User: The target is a polymerase nucleotidyl transferase domain-containing protein from unclassified Euryarchaeota, possibly a single domain of it: MKDLRRIAEDFARRLKAKYGDRIERVVLFGSVARGDHRADSDVDLLVVTEDTSWAFRLRLAEDATECLAREGVYVSAKPVSPEELAGMKGTLFERNVRTEGHVLA

The starting binder is a 117-residue nanobody: QVQLQESGGGLVQAGGSLRLSCKASGITFSIYVMTWYRQAPGKERELVALITPNGKPYTVDSVKGRFTISRDNVQNTVYLEMNNLKPEDTAVYYCNALDPLRSERYWGQGTQVTVSS

Predicted complex (target, then binder):
Amino acid sequence: MKDLRRIAEDFARRLKAKYGDRIERVVLFGSVARGDHRADSDVDLLVVTEDTSWAFRLRLAEDATECLAREGVYVSAKPVSPEELAGMKGTLFERNVRTEGHVLA
Amino acid sequence: QVQLQESGGGLVQAGGSLRLSCKASGITFSIYVMTWYRQAPGKERELVALITPNGKPYTVDSVKGRFTISRDNVQNTVYLEMNNLKPEDTAVYYCNALDPLRSERYWGQGTQVTVSS
Repeated sequence: MKDLRRIAEDFARRLKAKYGDRIERVVLFGSVARGDHRADSDVDLLVVTEDTSWAFRLRLAEDATECLAREGVYVSAKPVSPEELAGMKGTLFERNVRTEGHVLA
Repeated sequence: QVQLQESGGGLVQAGGSLRLSCKASGITFSIYVMTWYRQAPGKERELVALITPNGKPYTVDSVKGRFTISRDNVQNTVYLEMNNLKPEDTAVYYCNALDPLRSERYWGQGTQVTVSS
């Protein structure tokens, strides 16, 4: 059985190593963060960054595809700016990320 | 409406070959990562191969050299050429389309591949 938490942690470390200070933090959320995931679940990551440009989204998509090829697991890495995240205050999504999320890097 | 339709499965003797096809409709096929998964009875579904929008293929080690993934962006179809088949390859094979920018995935219904010894 794949260890989805370990895969998420390794992916976050790879992102931080590759992009450095472009990434403020990487937050695990969703079923893997809650511990109620299935063996074939995707991994959900929030990538907190000021750079939410198309070019950076494409780089993250390529990184996720490489992880899929390597680990057989799709890591959904969603970039969000600190400002966008602050604007989600009061939503169910923001509450779930805040209460259930795990900062991985 | 997104539809993925697999075909080309069947019964084959060990050492034989099959070609699976997956025809997509309702998506802009050329931007999707196309993937083949398989699931044997009582086992977890596992990745077999994927091919990027620009045609870069990847296959897992257990099928490397025997299986080849390819795509035709004009026909909106992804293929899995399976050679030197072994009983261990027996599974339902699923096509998957992934938009990695939107984190959206679609699954086909599956096609059975059975390899007899």

Where do they meet?

Expert: The target's site includes helical residues such as Trp54, Leu58, Thr65, Leu68 and Ala69, strand residues Ser76 to Lys78, and loop residues such as Asp42 and Tyr74. Numbering is sequential along each chain, not by an antibody scheme. All structures and binding effects here are computed, not measured. Each mutant edits the template, meaning the best binder so far.

User: Leu98, in the binder's CDR3, rests against the target's Tyr74. Rate Leu98Met as positive, negative or null for affinity.

Expert: Strongly negative, the predictions say. The mutant has no reliable bound position. Methionine is also hydrophobic, so leucine's compact, branched shape may be what matters.

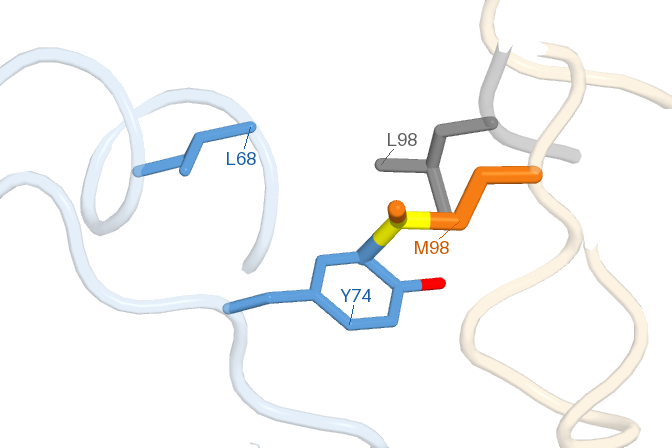
Leu98Met near the target's Leu68 and Tyr74, with the old side chain gray, the new one orange and target residues blue. Here and below, any dashes link polar atoms that lie close in one sampled model; only those that persist from model to model count as bonds in the text.

User: CDR3's Arg105 forms a salt bridge with the target's Asp42 and lies against its Tyr74. Is the binder improved by Arg105Gly?

Expert: It appears not; predicted binding worsens sharply, and the docking becomes uncertain. Glycine offers neither a charge for the aspartate nor a side chain for the ring, and either loss could matter.

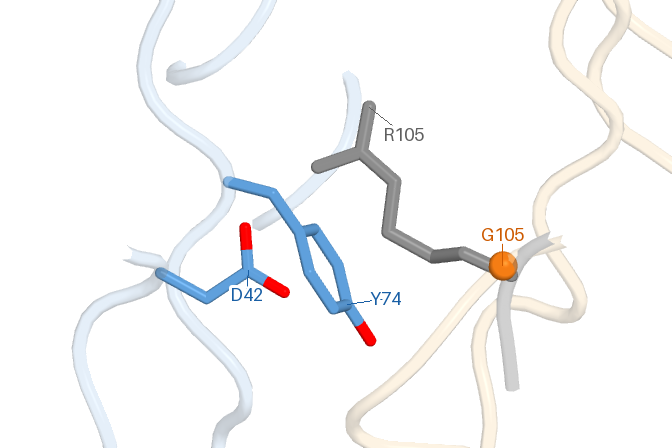
Arg105Gly laid onto the template's pose, with the target's Asp42 and Tyr74.

User: Leu101 in CDR3 contacts the target's Trp54, Arg57, Leu58 and Ala61. Does pairing Leu101Glu with Leu98Met, beside the target's Tyr74, gain or lose affinity?

Expert: It loses a great deal of predicted affinity, and no dependable complex emerges. A carboxylate could be costly on this largely nonpolar patch, but Leu98Met is already damaging alone, so glutamate's share is unknown.

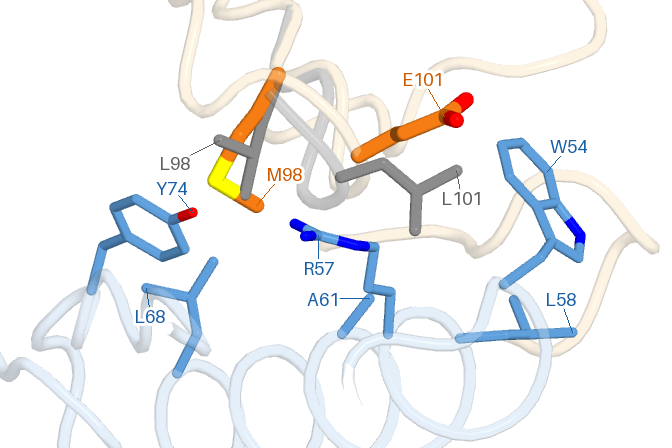
Leu101Glu and Leu98Met laid onto the template's pose, with the target's Trp54, Arg57, Leu58, Ala61, Leu68 and Tyr74.

User: CDR3's Pro100 sits on the target's Ala61. Which way does Pro100Gly move binding?

Expert: Neither way appreciably, as modelled. Glycine only grazes the target's Ala61 and Tyr74, suggesting that proline's packing and rigidity contribute little here. The template stays.

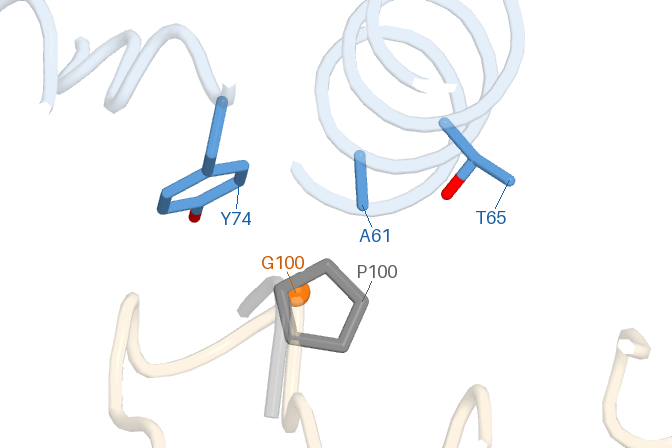
Pro100Gly with the target's Ala61, Thr65 and Tyr74.

User: Tyr58 in CDR2 leans on the target's Ala69. True or false: Tyr58Leu strengthens binding.

Expert: False; predicted binding gets weaker. Leucine still meets the target's Ala69, so lost contact is not the explanation. The position may prefer a longer side chain with a polar end.

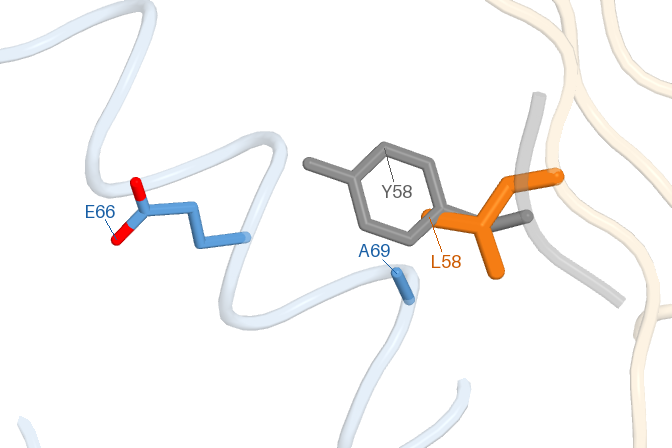
Tyr58Leu with the target's Glu66 and Ala69.

User: CDR2's Thr52 brushes the target's Thr65, while Leu98 rests on its Tyr74. How does Thr52Ala with Leu98Pro compare with the template?

Expert: It falls far short in the predictions, with no trustworthy placement on the target. Proline removes leucine's reach and constrains the CDR3 backbone, making it a plausible cause, though neither edit is isolated.

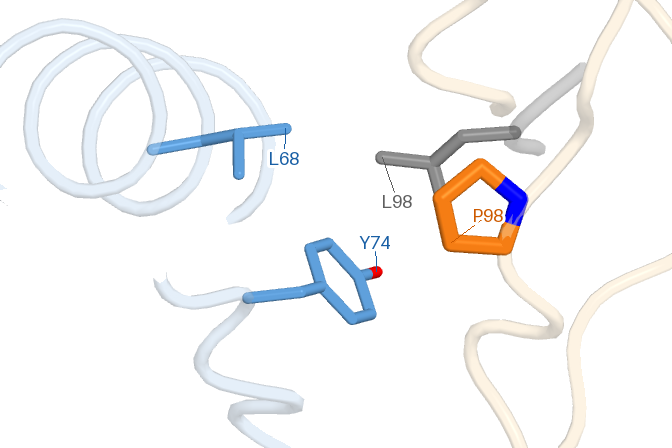
Leu98Pro with the target's Leu68 and Tyr74.

User: Ser103 in CDR3 hydrogen-bonds to the target's Tyr74 and Ser76 and also lies against that tyrosine. Is Ser103His positive, negative or null?

Expert: Positive, most likely, by the predictions. Histidine keeps both hydrogen bonds and packs against the target's Lys78 instead of Tyr74. Its larger polar ring seems to reach further along the strand. This mutant becomes the template.

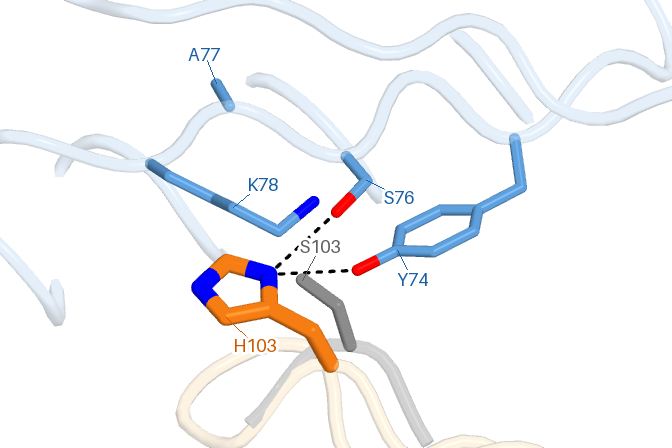
Ser103His with the target's Tyr74, Ser76, Ala77 and Lys78.

User: Back to the binder's Tyr58, on the target's Ala69. Does Tyr58Arg improve the binder?

Expert: It appears not; predicted binding hardly changes. Arginine keeps the contact with the target's Ala69, and being long and polar-tipped, it may replace tyrosine better than leucine does. The template retains tyrosine.

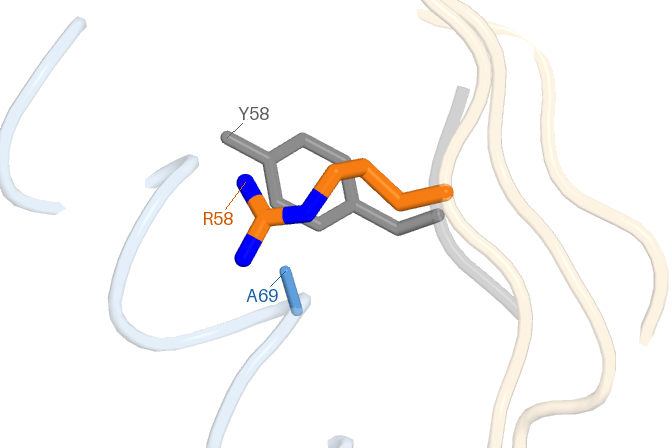
Tyr58Arg with the target's Ala69.

User: The binder's Tyr58 still meets the target's Ala69, and Leu101 now contacts the target's Trp54, Arg57 and Leu58. Does Tyr58Arg with Leu101Ile gain or lose affinity?

Expert: It gains predicted affinity, and both edits enter the template. Arg58 keeps the target's Ala69 and adds a salt bridge to its Glu66, while Ile101's packing narrows to the target's Trp54. Arginine alone brings neither the gain nor the bridge, so isoleucine seems to matter, by itself or in combination. Its branching near the backbone might reseat the binder.

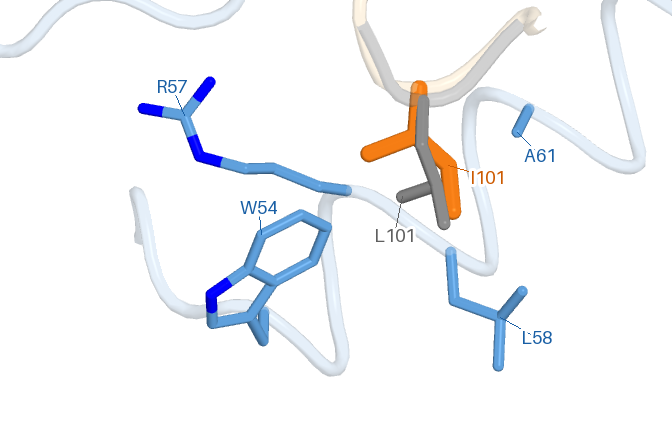
Leu101Ile with the target's Trp54, Arg57, Leu58 and Ala61.

User: CDR2's Leu50 covers the target's Leu68 and Ala69. In which direction does Leu50Glu shift binding?

Expert: Steeply downward, as computed. Glutamate keeps the target's Ala69 but loses its Leu68. Extra packing elsewhere, Arg58 on the target's Glu66 and His103 on its Ser76, does not compensate. Putting charge against this hydrophobic helix face is probably costly.

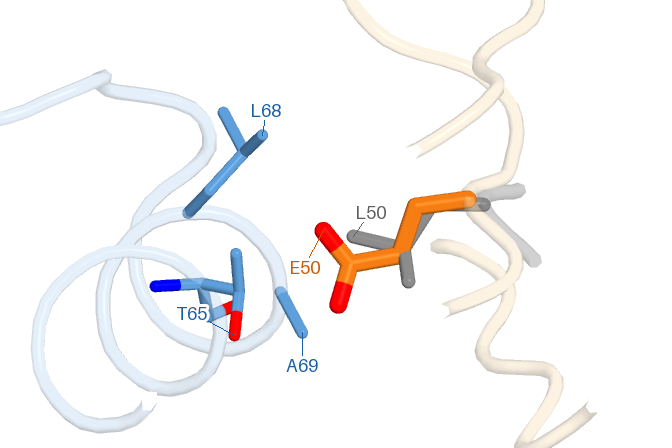
Leu50Glu with the target's Thr65, Leu68 and Ala69.

User: Thr35 in CDR1 makes only glancing contact with the target's Leu68. True or false: Thr35Val strengthens binding.

Expert: True, predicted binding improves, and Val35 joins the template. The contact remains marginal, though the binder's Pro100 now packs against the target's Tyr74. Swapping a hydroxyl for a methyl preserves the shape and may suit the nonpolar surroundings better.

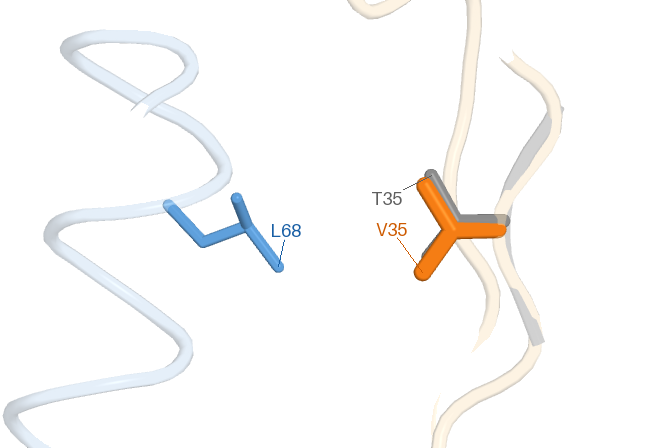
Thr35Val with the target's Leu68.

User: Consider the binder's Leu50 again, over the target's Leu68 and Ala69. How does Leu50Tyr compare with the template?

Expert: Its predicted affinity is far lower. Tyrosine keeps both contacts and adds the target's Thr65, but the binder's Val33 loses that threonine, and Arg58 loses its bridge to the target's Glu66. The bulky ring probably displaces its neighbors.

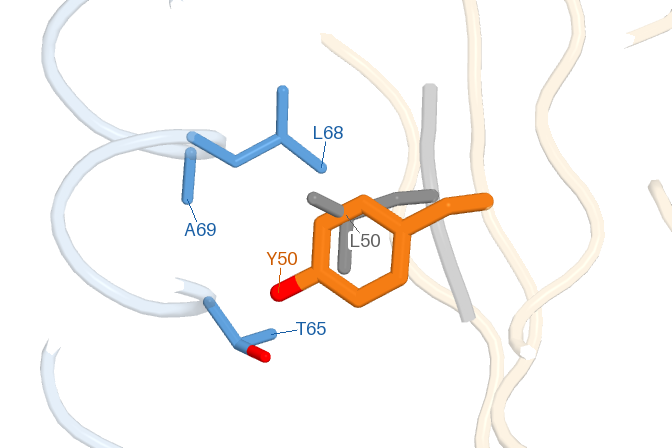
Leu50Tyr with the target's Thr65, Leu68 and Ala69.

User: CDR1's Phe29 has no lasting target contact, and Thr52 skims the target's Thr65. Rate Phe29Val with Thr52Ser.

Expert: Null, most likely, in the models. Val29 stays clear and Ser52 remains marginal. Pro100 gains a backbone hydrogen bond to the target's Tyr74 and His103 packs on its Ser76, while Arg105 stops packing on that tyrosine. These shifts may cancel, and neither edit is kept.

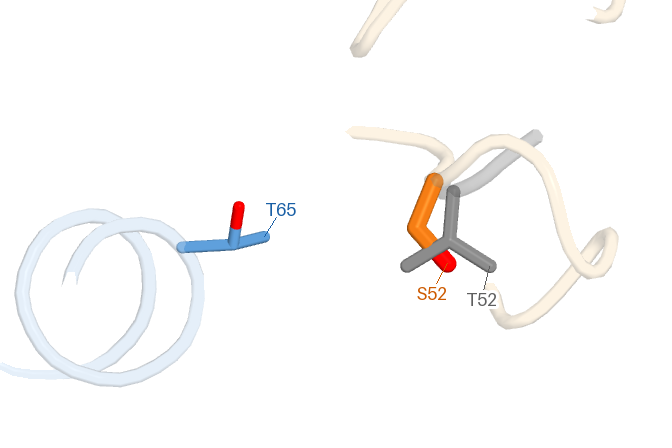
Thr52Ser with the target's Thr65.

User: Asp99 in CDR3 just grazes the target's Tyr74. Is the binder improved by Asp99Asn?

Expert: It appears not; the prediction is about the same. Asparagine makes the same faint contact, so the negative charge seems dispensable. Asp99 stays.

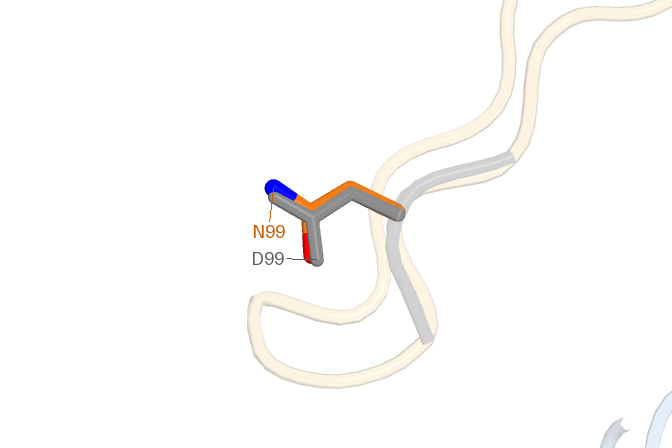
Asp99Asn, with no target residue close enough to draw.

User: The binder's Leu98 still rests on the target's Tyr74. Does Leu98Phe gain or lose affinity?

Expert: It loses heavily in the predictions. Phenylalanine touches the target's Leu68 as well as Tyr74, the binder's Tyr37 and Asn96 hydrogen-bond to that tyrosine, and Ile101 reaches the target's Ala61. However, Pro100's packing and His103's hydrogen bond with Tyr74 disappear, as does the binder's Leu47 contact with the target's Gly72. The larger ring apparently rearranges a fit that suits leucine.

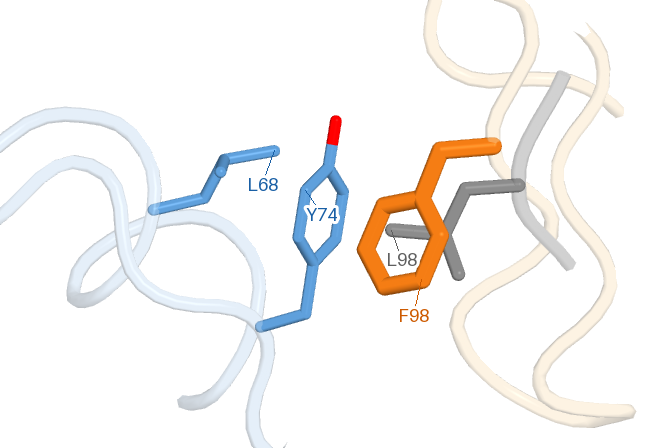
Leu98Phe with the target's Leu68 and Tyr74.

User: Neither CDR1's Phe29 nor CDR2's Asn54 consistently touches the target. Which way does Phe29Val with Asn54Gly move binding?

Expert: No real change is predicted. Both replacements also stay off the target, which probably explains the tolerance. Neither is carried forward.

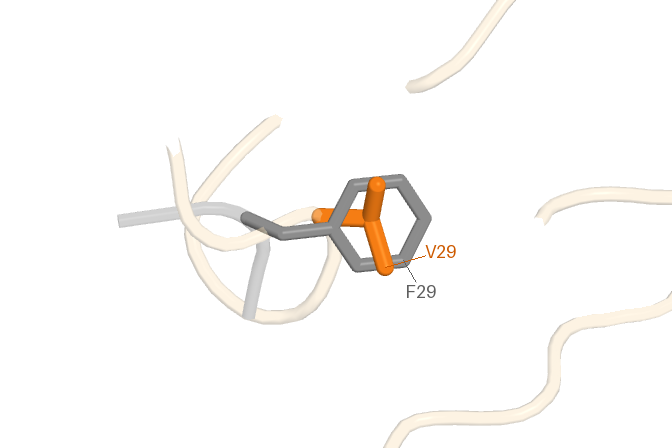
Phe29Val, with no target residue close enough to draw.

User: The binder's Thr52 lightly touches the target's Thr65. True or false: Thr52Ser alone strengthens binding.

Expert: False; predicted binding is essentially unchanged. Serine makes no consistent contact, suggesting that threonine's methyl adds little. The template stands.

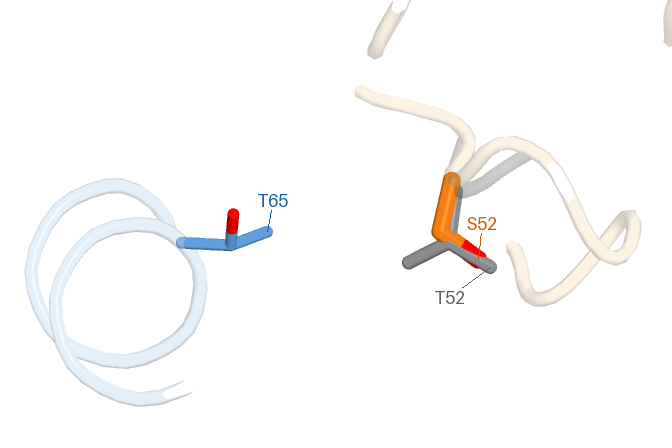
Thr52Ser with the target's Thr65.

User: The binder's Leu50 covers the target's Leu68 and Ala69, and Ile101 now meets the target's Trp54 and Leu58. How does Leu50Met with Ile101Tyr compare?

Expert: It falls short of the template, as modelled. Methionine keeps both contacts, while tyrosine trades the target's Trp54 for Arg57 and retains Leu58. Val33, Arg58 and Pro100 lose their respective links to the target's Thr65, Glu66 and Tyr74. Either new shape could be unsettling the interface; the pair cannot tell us which.

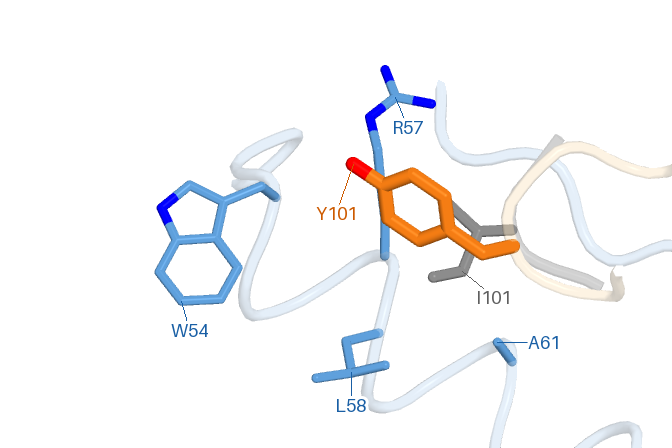
Ile101Tyr with the target's Trp54, Arg57, Leu58 and Ala61.

User: Ile31 in CDR1 has no regular contact with the target. Is Ile31Leu positive, negative or null?

Expert: Null is the prediction, and the edit is not kept. Leucine also stays off the target. The binder's Pro100 loses its packing on the target's Tyr74, apparently at little cost.

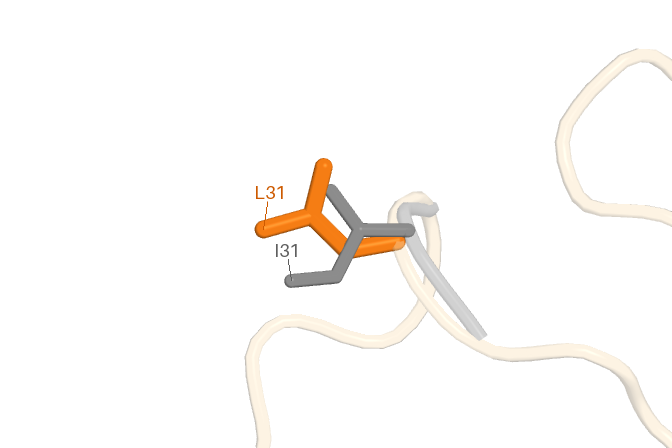
Ile31Leu, with no target residue close enough to draw.

User: Which design is best overall?

Expert: The template carrying Thr35Val, Tyr58Arg, Leu101Ile and Ser103His, which is predicted to bind far better than the start, with a confidently modelled interface: QVQLQESGGGLVQAGGSLRLSCKASGITFSIYVMVWYRQAPGKERELVALITPNGKPRTVDSVKGRFTISRDNVQNTVYLEMNNLKPEDTAVYYCNALDPIRHERYWGQGTQVTVSS

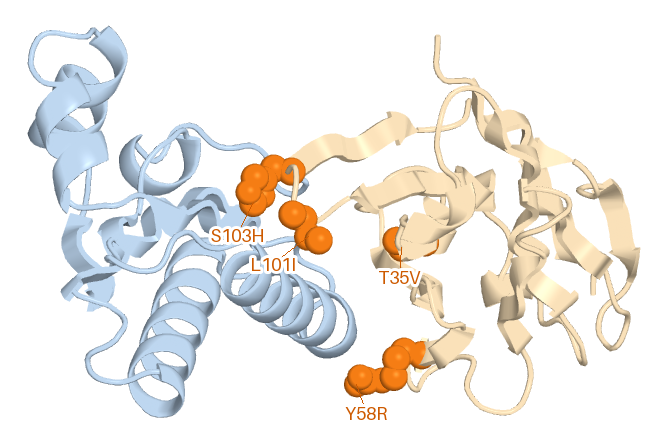
The final complex, with the target pale blue, the binder pale orange and side chains that differ from the start as orange spheres.

User: What does this target want from a binder?

Expert: The predictions favor closely fitted aliphatic side chains in the middle: leucine at binder position 98 against the target's Tyr74, leucine at 50 over its Leu68 and Ala69, and valine at 35 nearby. Isoleucine at 101, on the target's Trp54 and Leu58, is favored together with arginine at 58, which bridges to the target's Glu66.

They also favor polar partners at the edges: histidine at 103 for the target's Tyr74, Ser76 and Lys78, and arginine at 105 for its Asp42 and Tyr74. Among the unedited residues, Val33 meets the target's Thr65, and the framework's Glu44, Arg45 and Leu47 meet its Ala39, Asp40 and Leu68 respectively, though their importance is untested.

Binder positions 29, 31, 54, 99 and 100 tolerate the substitutions tried, as does 52 with serine. The predictions argue against replacing Leu98, putting charge or an aromatic ring at 50, using leucine at 58, or stripping the side chain from 105. At this site, a larger residue's new contacts can come at the cost of its neighbors' fit.